Biochemist: Our target is the sulfur carrier subunit of a bacterial molybdopterin synthase, and the binder is a nanobody.

Target sequence: MRITVLLFAHLADAFGVRSLSLDLPEGAMAGDVLEALIRRAPQAAPFRDRLAVAVDERYAPADQPLREGAVVAVIPPVSGG

Starting nanobody: QVQLVESGGGSVQAGGSLRLSCAASGSSSGFFFMGWYRQAPGKQRELVAAISSAGNINYADFVKGRFTISRDNAKNTVYLQMNSLKPEDTAVYYCKASLYSPDIPGRLVDYWGQGTQVTVSS

Computed backbone of the complex, before any changes:
Amino acid sequence: MRITVLLFAHLADAFGVRSLSLDLPEGAMAGDVLEALIRRAPQAAPFRDRLAVAVDERYAPADQPLREGAVVAVIPPVSGG
Amino acid sequence: QVQLVESGGGSVQAGGSLRLSCAASGSSSGFFFMGWYRQAPGKQRELVAAISSAGNINYADFVKGRFTISRDNAKNTVYLQMNSLKPEDTAVYYCKASLYSPDIPGRLVDYWGQGTQVTVSS
Repeated sequence: MRITVLLFAHLADAFGVRSLSLDLPEGAMAGDVLEALIRRAPQAAPFRDRLAVAVDERYAPADQPLREGAVVAVIPPVSGG
Repeated sequence: QVQLVESGGGSVQAGGSLRLSCAASGSSSGFFFMGWYRQAPGKQRELVAAISSAGNINYADFVKGRFTISRDNAKNTVYLQMNSLKPEDTAVYYCKASLYSPDIPGRLVDYWGQGTQVTVSS
């Protein structure tokens, strides 16, 4: 299946784009998006545990199933430190 | 070069068990996705079970409770434990491993084993 990933802030800067298309196997889940991004851009790895994922404009747990054409936003943590 | 080596297939009576193994090699970063598919004569190849590098597991509905997928990341090996086998499970079982193309960003490339026959007699 193919999904659209939305990128923000320093993550968008690191990838050089604000959105990208990504292939995933059927049955992939929200947490698989983060792992796929890290494989494409290893400089994202330090953020792995601090990034949130939203599917169709709602925060999603890592085990939430994805569907063909899903829009997945990868959101850096809010300022607090 | 990616290579997939399957083992563990064979013949068994209904209600019996088999364990399939697939060892994958040829990727320095590891495979993003590994799994098992099957194809019975005259039917399309269908997902049986799959496991992602993040540890997420997907089973086909017909498997529910009977088969268990696991992986050994150190050996790049995926296993399928098949219990309570039924004659309708008779098929060629294929290992699949997927990784992202080094050349085309975001493009997933699938590799397939040669398949192993599973035959379940009444």

Where is the site?

Structural biologist: It spans a target strand around Asp23, the following loop, and a helix running through Asp32 to Arg40. Numbering is sequential along each chain, with no antibody scheme. All structures and outcomes here are computed, not measured.

Biochemist: What is the expected outcome of the nanobody edits Phe31→Gln, Phe32→Ile and Gly106→Trp?

Structural biologist: Probably improved binding. In CDR3, Trp106 keeps glycine's backbone hydrogen bond to target Asp23 and adds packing against target Phe15, Leu20, Leu22, Leu37 and Arg40. In CDR1, position 31 still only grazes target Arg39, while Ile32 touches just that arginine, giving up phenylalanine's broad contact. Covering a greasy patch with tryptophan plausibly outweighs that loss, though no edit is isolated. This mutant becomes the current lead.

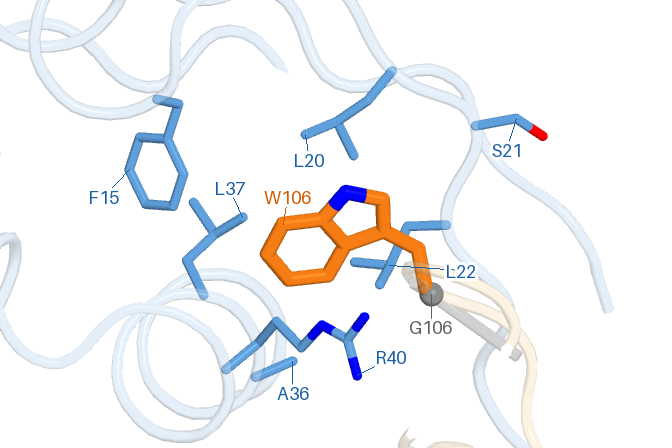
Gly106→Trp near target Phe15, Leu20, Leu22 and Leu37, with the old residue gray, the new orange and the target's blue. These views use one predicted model apiece and draw its polar contacts as dashes; the discussion ignores those that don't recur across predictions.

Biochemist: Do Phe33→Ala and Trp106→Gly compromise binding relative to the current lead?

Structural biologist: Yes, they are predicted to. No reliable pose emerges, so I can only infer from the old contacts. Glycine removes the tryptophan's packing, and alanine removes a ring resting on target Pro25 and Asp32.

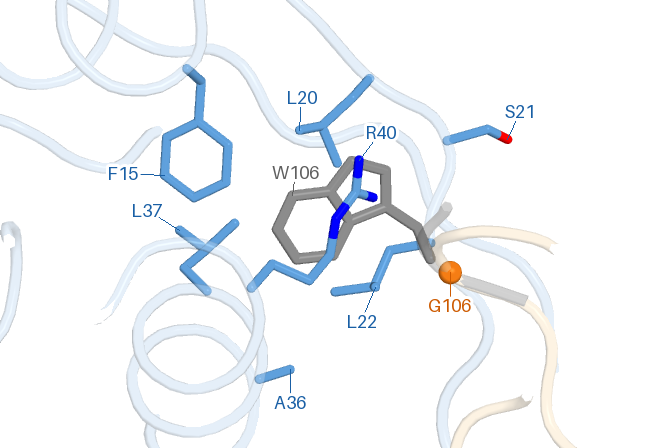
Trp106→Gly beside target Phe15, Leu22 and Leu37.

Biochemist: How do Asn56→Thr and Tyr100→Arg alter the interaction?

Structural biologist: It is greatly diminished in the prediction, with no dependable pose. Asn56 in CDR2 hydrogen-bonds to target Asp32, which threonine may not reach. Tyr100 packs on target Leu22 and Ala36, a nonpolar surface that probably suits arginine poorly.

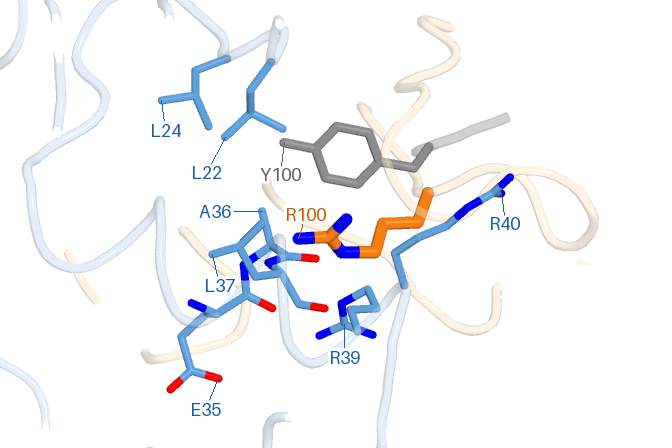
Tyr100→Arg laid onto the earlier pose, near target Leu22, Ala36 and Arg39.

Biochemist: What's the effect of Trp106→Leu with Leu108→Lys?

Structural biologist: Negative, and strongly so in the model, which cannot place the binder. Leucine offers less surface than tryptophan, and lysine brings charge to where Leu108 lies against target Asp23, Leu24 and Pro25. Either could hurt.

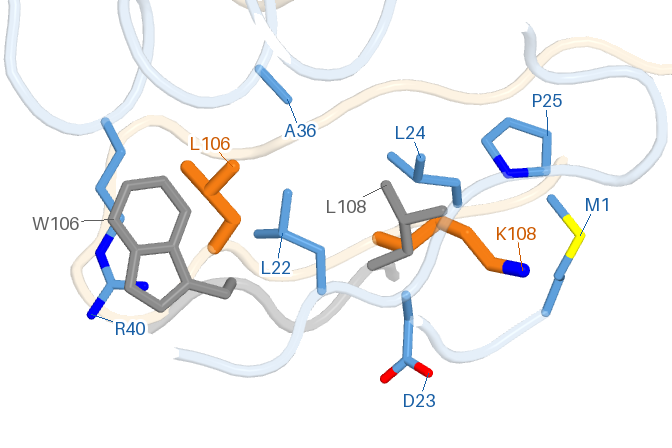
Trp106→Leu and Leu108→Lys near target Leu22, Asp23 and Pro25.

Biochemist: Consider Asn58→Ser, Ser101→Gln and Leu108→Trp. Do they raise, lower or preserve binding?

Structural biologist: They lower predicted binding sharply, leaving the pose uncertain. Asn58 rests on target Gly27, Ser101 has a backbone-mediated hydrogen bond to target Arg40, and Leu108 sits by target Pro25. The contacts don't single out a cause.

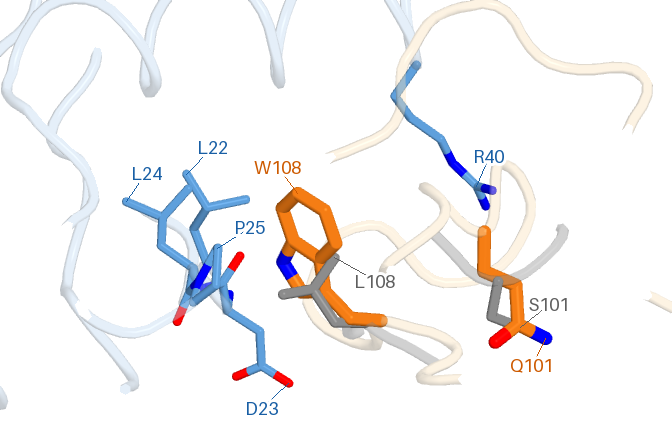
Leu108→Trp and Ser101→Gln laid onto the earlier pose, near target Pro25 and Arg40.

Biochemist: Is the interaction likely to be reinforced by Tyr100→Phe and Arg107→Thr?

Structural biologist: No, likely badly undermined, without a settled pose. Phenylalanine lacks the hydroxyl for Tyr100's hydrogen bond to the target's Asp23 backbone. Arg107 only brushes that aspartate here, but its charge may still help.

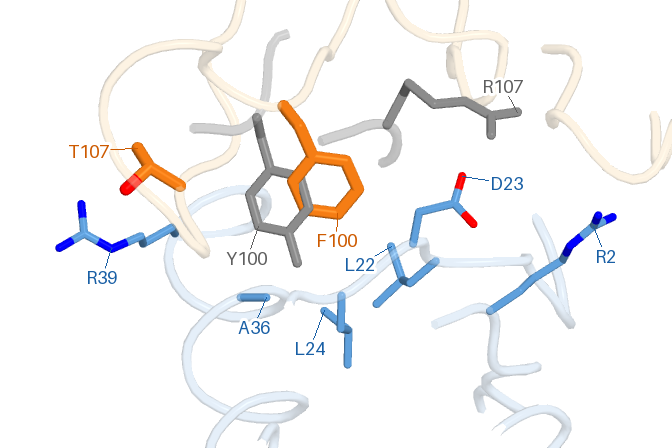
Tyr100→Phe and Arg107→Thr near target Leu22, Asp23 and Ala36.

Biochemist: What should we expect from Gln31→Ile and Trp106→Gly?

Structural biologist: Probably diminished binding, and the pose is unresolved. Gln31 hardly meets target Arg39, so I suspect the uncovered hydrophobic patch. Both mutants that restore glycine fall behind.

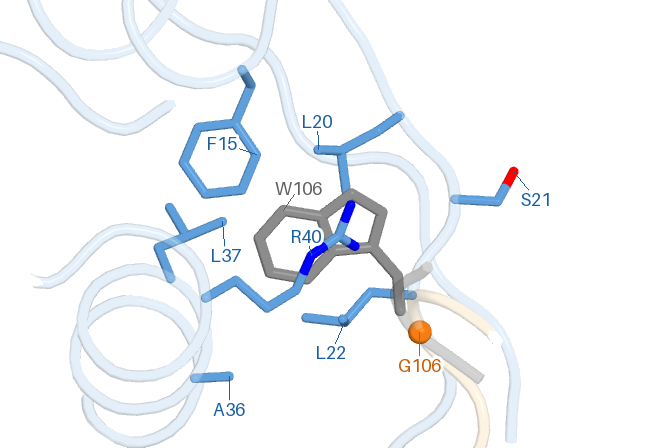
Trp106→Gly near target Leu20, Leu22 and Arg40.

Biochemist: Do Ser53→Thr and Ser101→Glu compromise binding?

Structural biologist: Yes, the prediction is weaker, with no trustworthy pose. These serines hydrogen-bond to target Arg39 and Arg40 respectively. Threonine keeps a hydroxyl and glutamate might seem to suit arginine, so the contacts don't explain the drop.

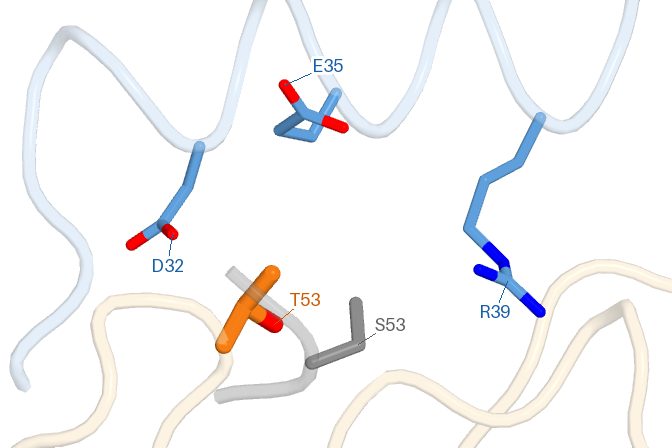
Ser53→Thr near target Asp32, Glu35 and Arg39.

Biochemist: What do Ser29→Thr and Arg107→Ala do to the interaction?

Structural biologist: They diminish it in the model, and the placement becomes doubtful. Ser29 bonds to target Arg39 through backbone, which threonine could preserve. Losing positive charge near target Asp23 may matter, though that contact is faint.

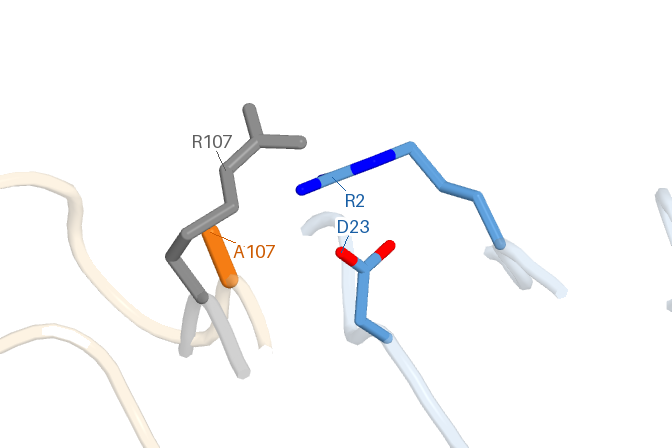
Arg107→Ala beside target Arg2 and Asp23.

Biochemist: Lys96→Ser with Trp106→Tyr?

Structural biologist: Negative, with a large predicted loss and no clear pose. Lys96 scarcely touches target Pro25. Tyrosine is aromatic, but smaller and more polar than tryptophan, so it may cover the target's leucines less well.

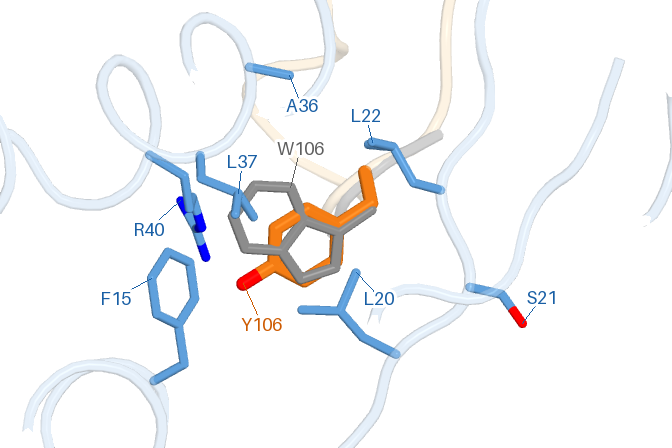
Trp106→Tyr near target Phe15, Leu20, Leu22 and Leu37.

Biochemist: Take Phe33→Gly, Pro102→Tyr and Leu108→Val. Does binding rise, fall or hold?

Structural biologist: It is predicted to fall steeply, with no convincing pose. Two side chains touching target Pro25 shrink at once. Pro102 has no stable target contact, but may shape CDR3.

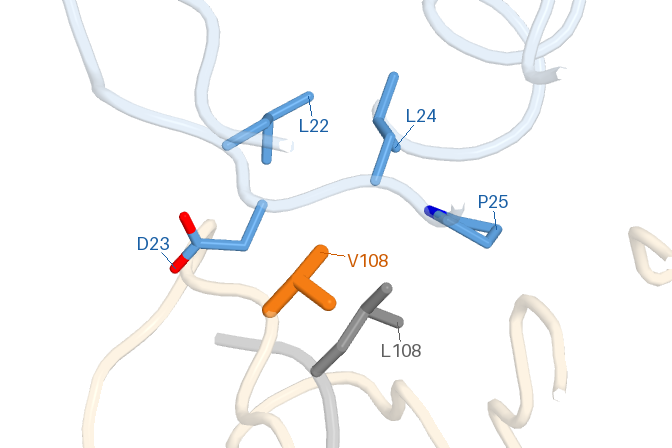
Leu108→Val beside target Asp23, Leu24 and Pro25.

Biochemist: Are Asn58→Tyr and Leu108→Glu likely to reinforce the interaction?

Structural biologist: No, likely severely undermined, and the binder can't be placed reliably. Glutamate replaces nonpolar packing with a charge that target Asp23 could repel, while tyrosine may crowd target Gly27.

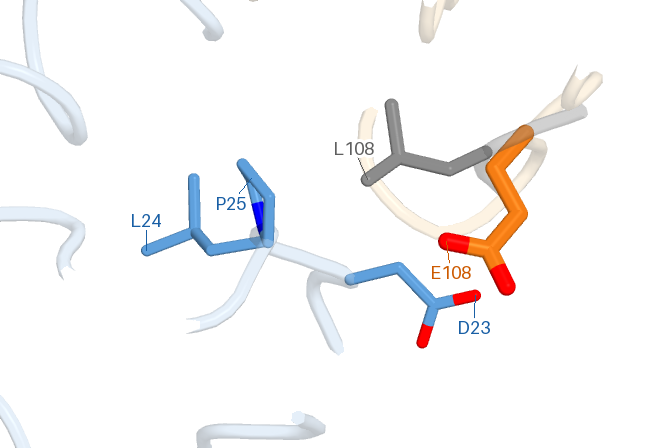
Leu108→Glu laid onto the earlier pose, near target Asp23, Leu24 and Pro25.

Biochemist: What is expected of Asn58→Asp and Leu108→Tyr?

Structural biologist: Probably much diminished binding, with the pose in doubt. Aspartate puts negative charge against target Gly27, in an already acidic loop. Tyrosine could in principle still pack on target Pro25, but the two effects can't be separated.

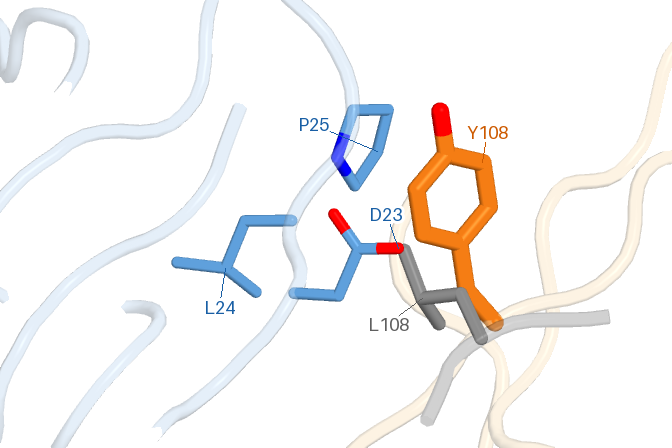
Leu108→Tyr beside target Asp23, Leu24 and Pro25.

Biochemist: Do Ile32→Ala and Tyr100→Thr compromise binding?

Structural biologist: Yes, heavily, according to the model, which finds no firm pose. Both shorten side chains that meet the target helix, Ile32 at Arg39 and Tyr100 at Ala36, probably leaving gaps.

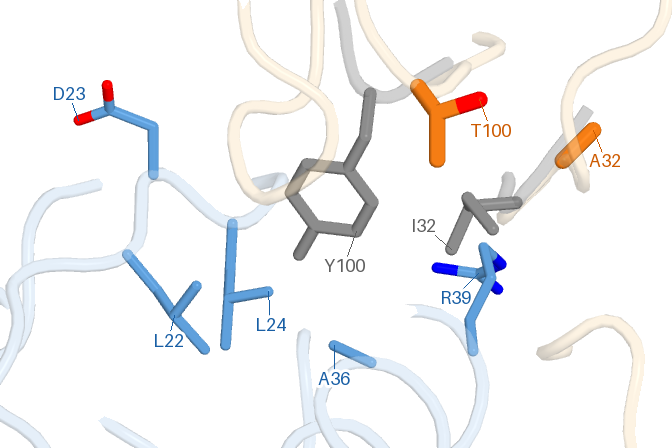
Tyr100→Thr and Ile32→Ala near target Leu22, Ala36 and Arg39.

Biochemist: How do Phe33→Lys, Tyr100→Ser and Arg107→Gln change the interaction?

Structural biologist: It is predicted to be far weaker, with no credible pose. Polar side chains replace the rings on target Pro25 and Ala36, and the charge near target Asp23 goes too. Lost packing is a plausible cause.

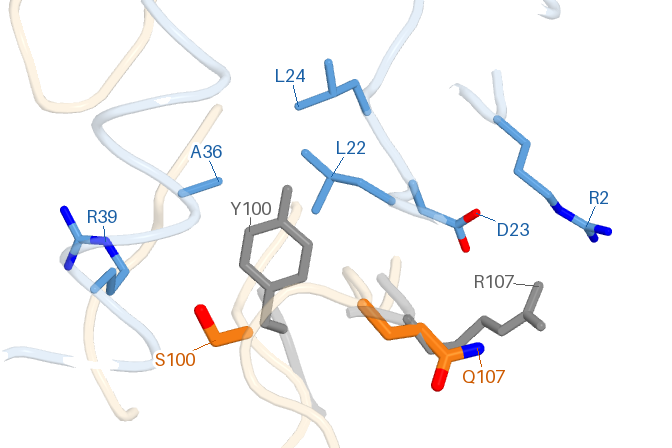
Tyr100→Ser and Arg107→Gln laid onto the earlier pose, near target Leu22, Asp23 and Ala36.

Biochemist: What's the effect of Ile32→Phe and Phe33→Leu?

Structural biologist: Positive, with a large predicted gain. The restored Phe32 packs on target Leu24, Pro25 and Asp32, where isoleucine met only Arg39. Leu33 keeps target Pro25 and trades Asp32 for Gly27. The pose shifts: binder framework residues Tyr37 and Leu47 reach target Glu26 and Gly27, while Tyr100 loses its earlier contacts. The smaller leucine may let the target loop settle closer, but the edits share the credit. This is now the current lead.

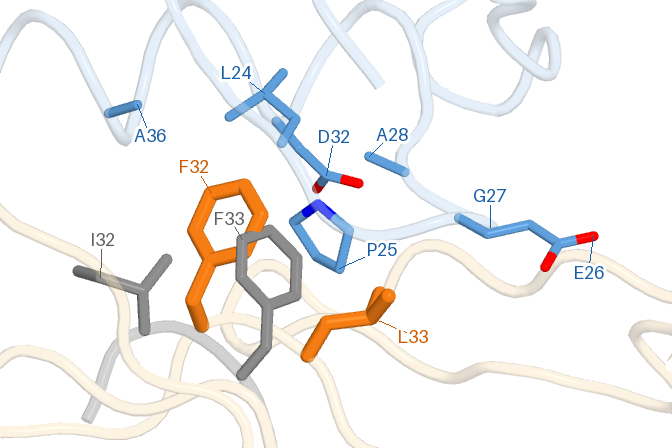
Phe33→Leu and Ile32→Phe near target Leu24, Pro25, Gly27 and Asp32.

Biochemist: Consider Phe32→Tyr and Asn56→Gly. Is binding raised, lowered or preserved?

Structural biologist: Greatly lowered in the prediction, with no secure pose. Tyrosine may bury a hydroxyl near target Leu24 and Pro25. Glycine forfeits Asn56's hydrogen bond to target Asp32 and its packing on target Met29, Ala62 and Asp63.

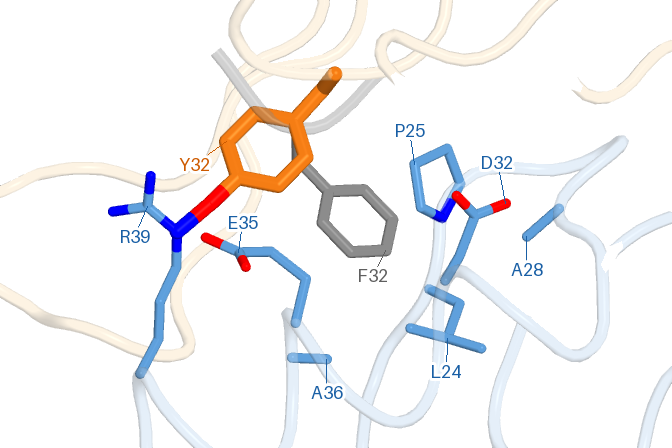
Phe32→Tyr near target Leu24, Pro25 and Asp32.

Biochemist: Is the interaction likely to be reinforced by Ile57→Thr and Leu108→Tyr?

Structural biologist: Yes, likely reinforced. In the shifted pose, Leu108 only skims target Asp23, Leu24 and Pro25, whereas tyrosine packs against them. Position 57 stays marginal, near target Met29 and Asp63. Elsewhere, binder Leu33 moves from target Pro25 to Ala28, and Ala50 gains target Gly27, though Ser29 loses its bond to target Arg39. The tyrosine's earlier setback may therefore reflect its partner edit or the older pose. This becomes the current lead.

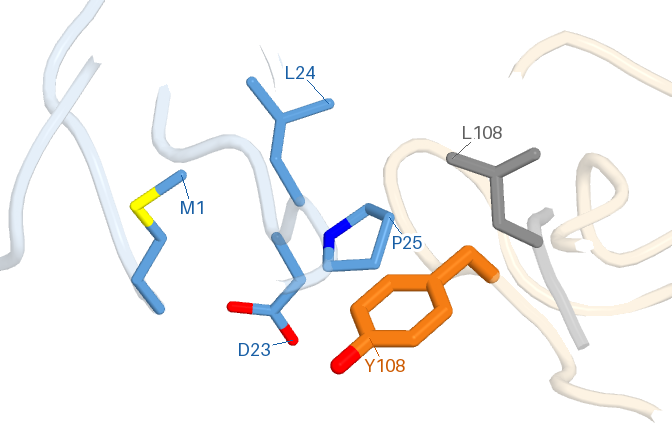
Leu108→Tyr against target Asp23, Leu24 and Pro25.

Biochemist: What is the expected outcome of Asn58→Tyr, Trp106→Leu and Arg107→Asn?

Structural biologist: Probably far weaker binding, with no assured pose. The edits threaten Asn58's hydrogen bond to the target's Gly27 backbone, the tryptophan's packing, and the salt bridge Arg107 now makes with target Asp23.

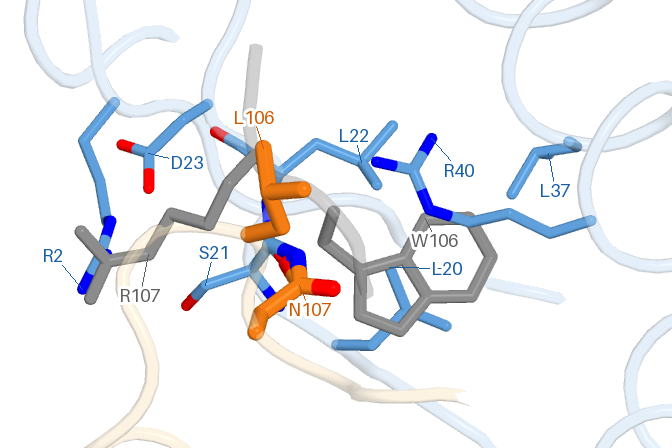
Trp106→Leu and Arg107→Asn near target Leu22, Asp23 and Leu37.

Biochemist: Which design is best overall?

Structural biologist: The one carrying Phe31→Gln, Phe33→Leu, Ile57→Thr, Gly106→Trp and Leu108→Tyr, with Phe32 restored. Its predicted binding is far better than the start's, and its interface is modelled with moderate confidence.

Final nanobody: QVQLVESGGGSVQAGGSLRLSCAASGSSSGQFLMGWYRQAPGKQRELVAAISSAGNTNYADFVKGRFTISRDNAKNTVYLQMNSLKPEDTAVYYCKASLYSPDIPWRYVDYWGQGTQVTVSS

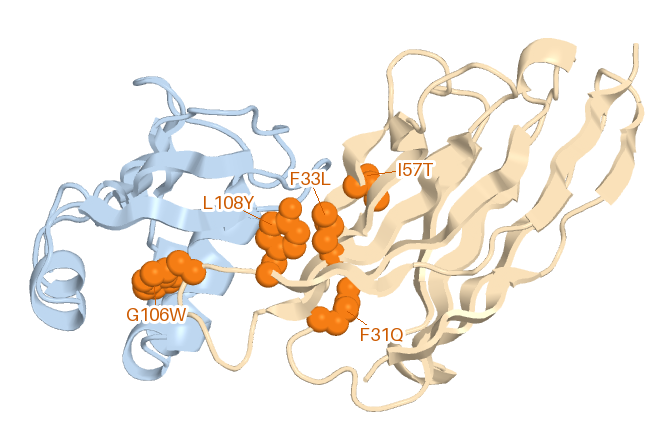
The final complex, with the target pale blue, the binder pale orange and side chains that differ from the start as orange spheres.

Biochemist: So what does this target want from a binder?

Structural biologist: The predictions favor tryptophan at binder position 106, covering target Phe15, Leu20, Leu22 and Leu37 while its backbone bonds to Asp23. They favor Phe32 and Tyr108 around target Leu24 and Pro25, with the smaller Leu33 against target Gly27 and Ala28. Binder Asn56 and Asn58 supply neutral polar contacts around target Met29, Tyr100 meets the target helix, and Arg107 pairs with target Asp23 despite the nearby Arg2.

They disfavor shrinking Trp106, replacing Tyr100, Arg107 or either asparagine, and putting charge at 33 or 108. Since every mutant combines edits, these preferences remain inferences.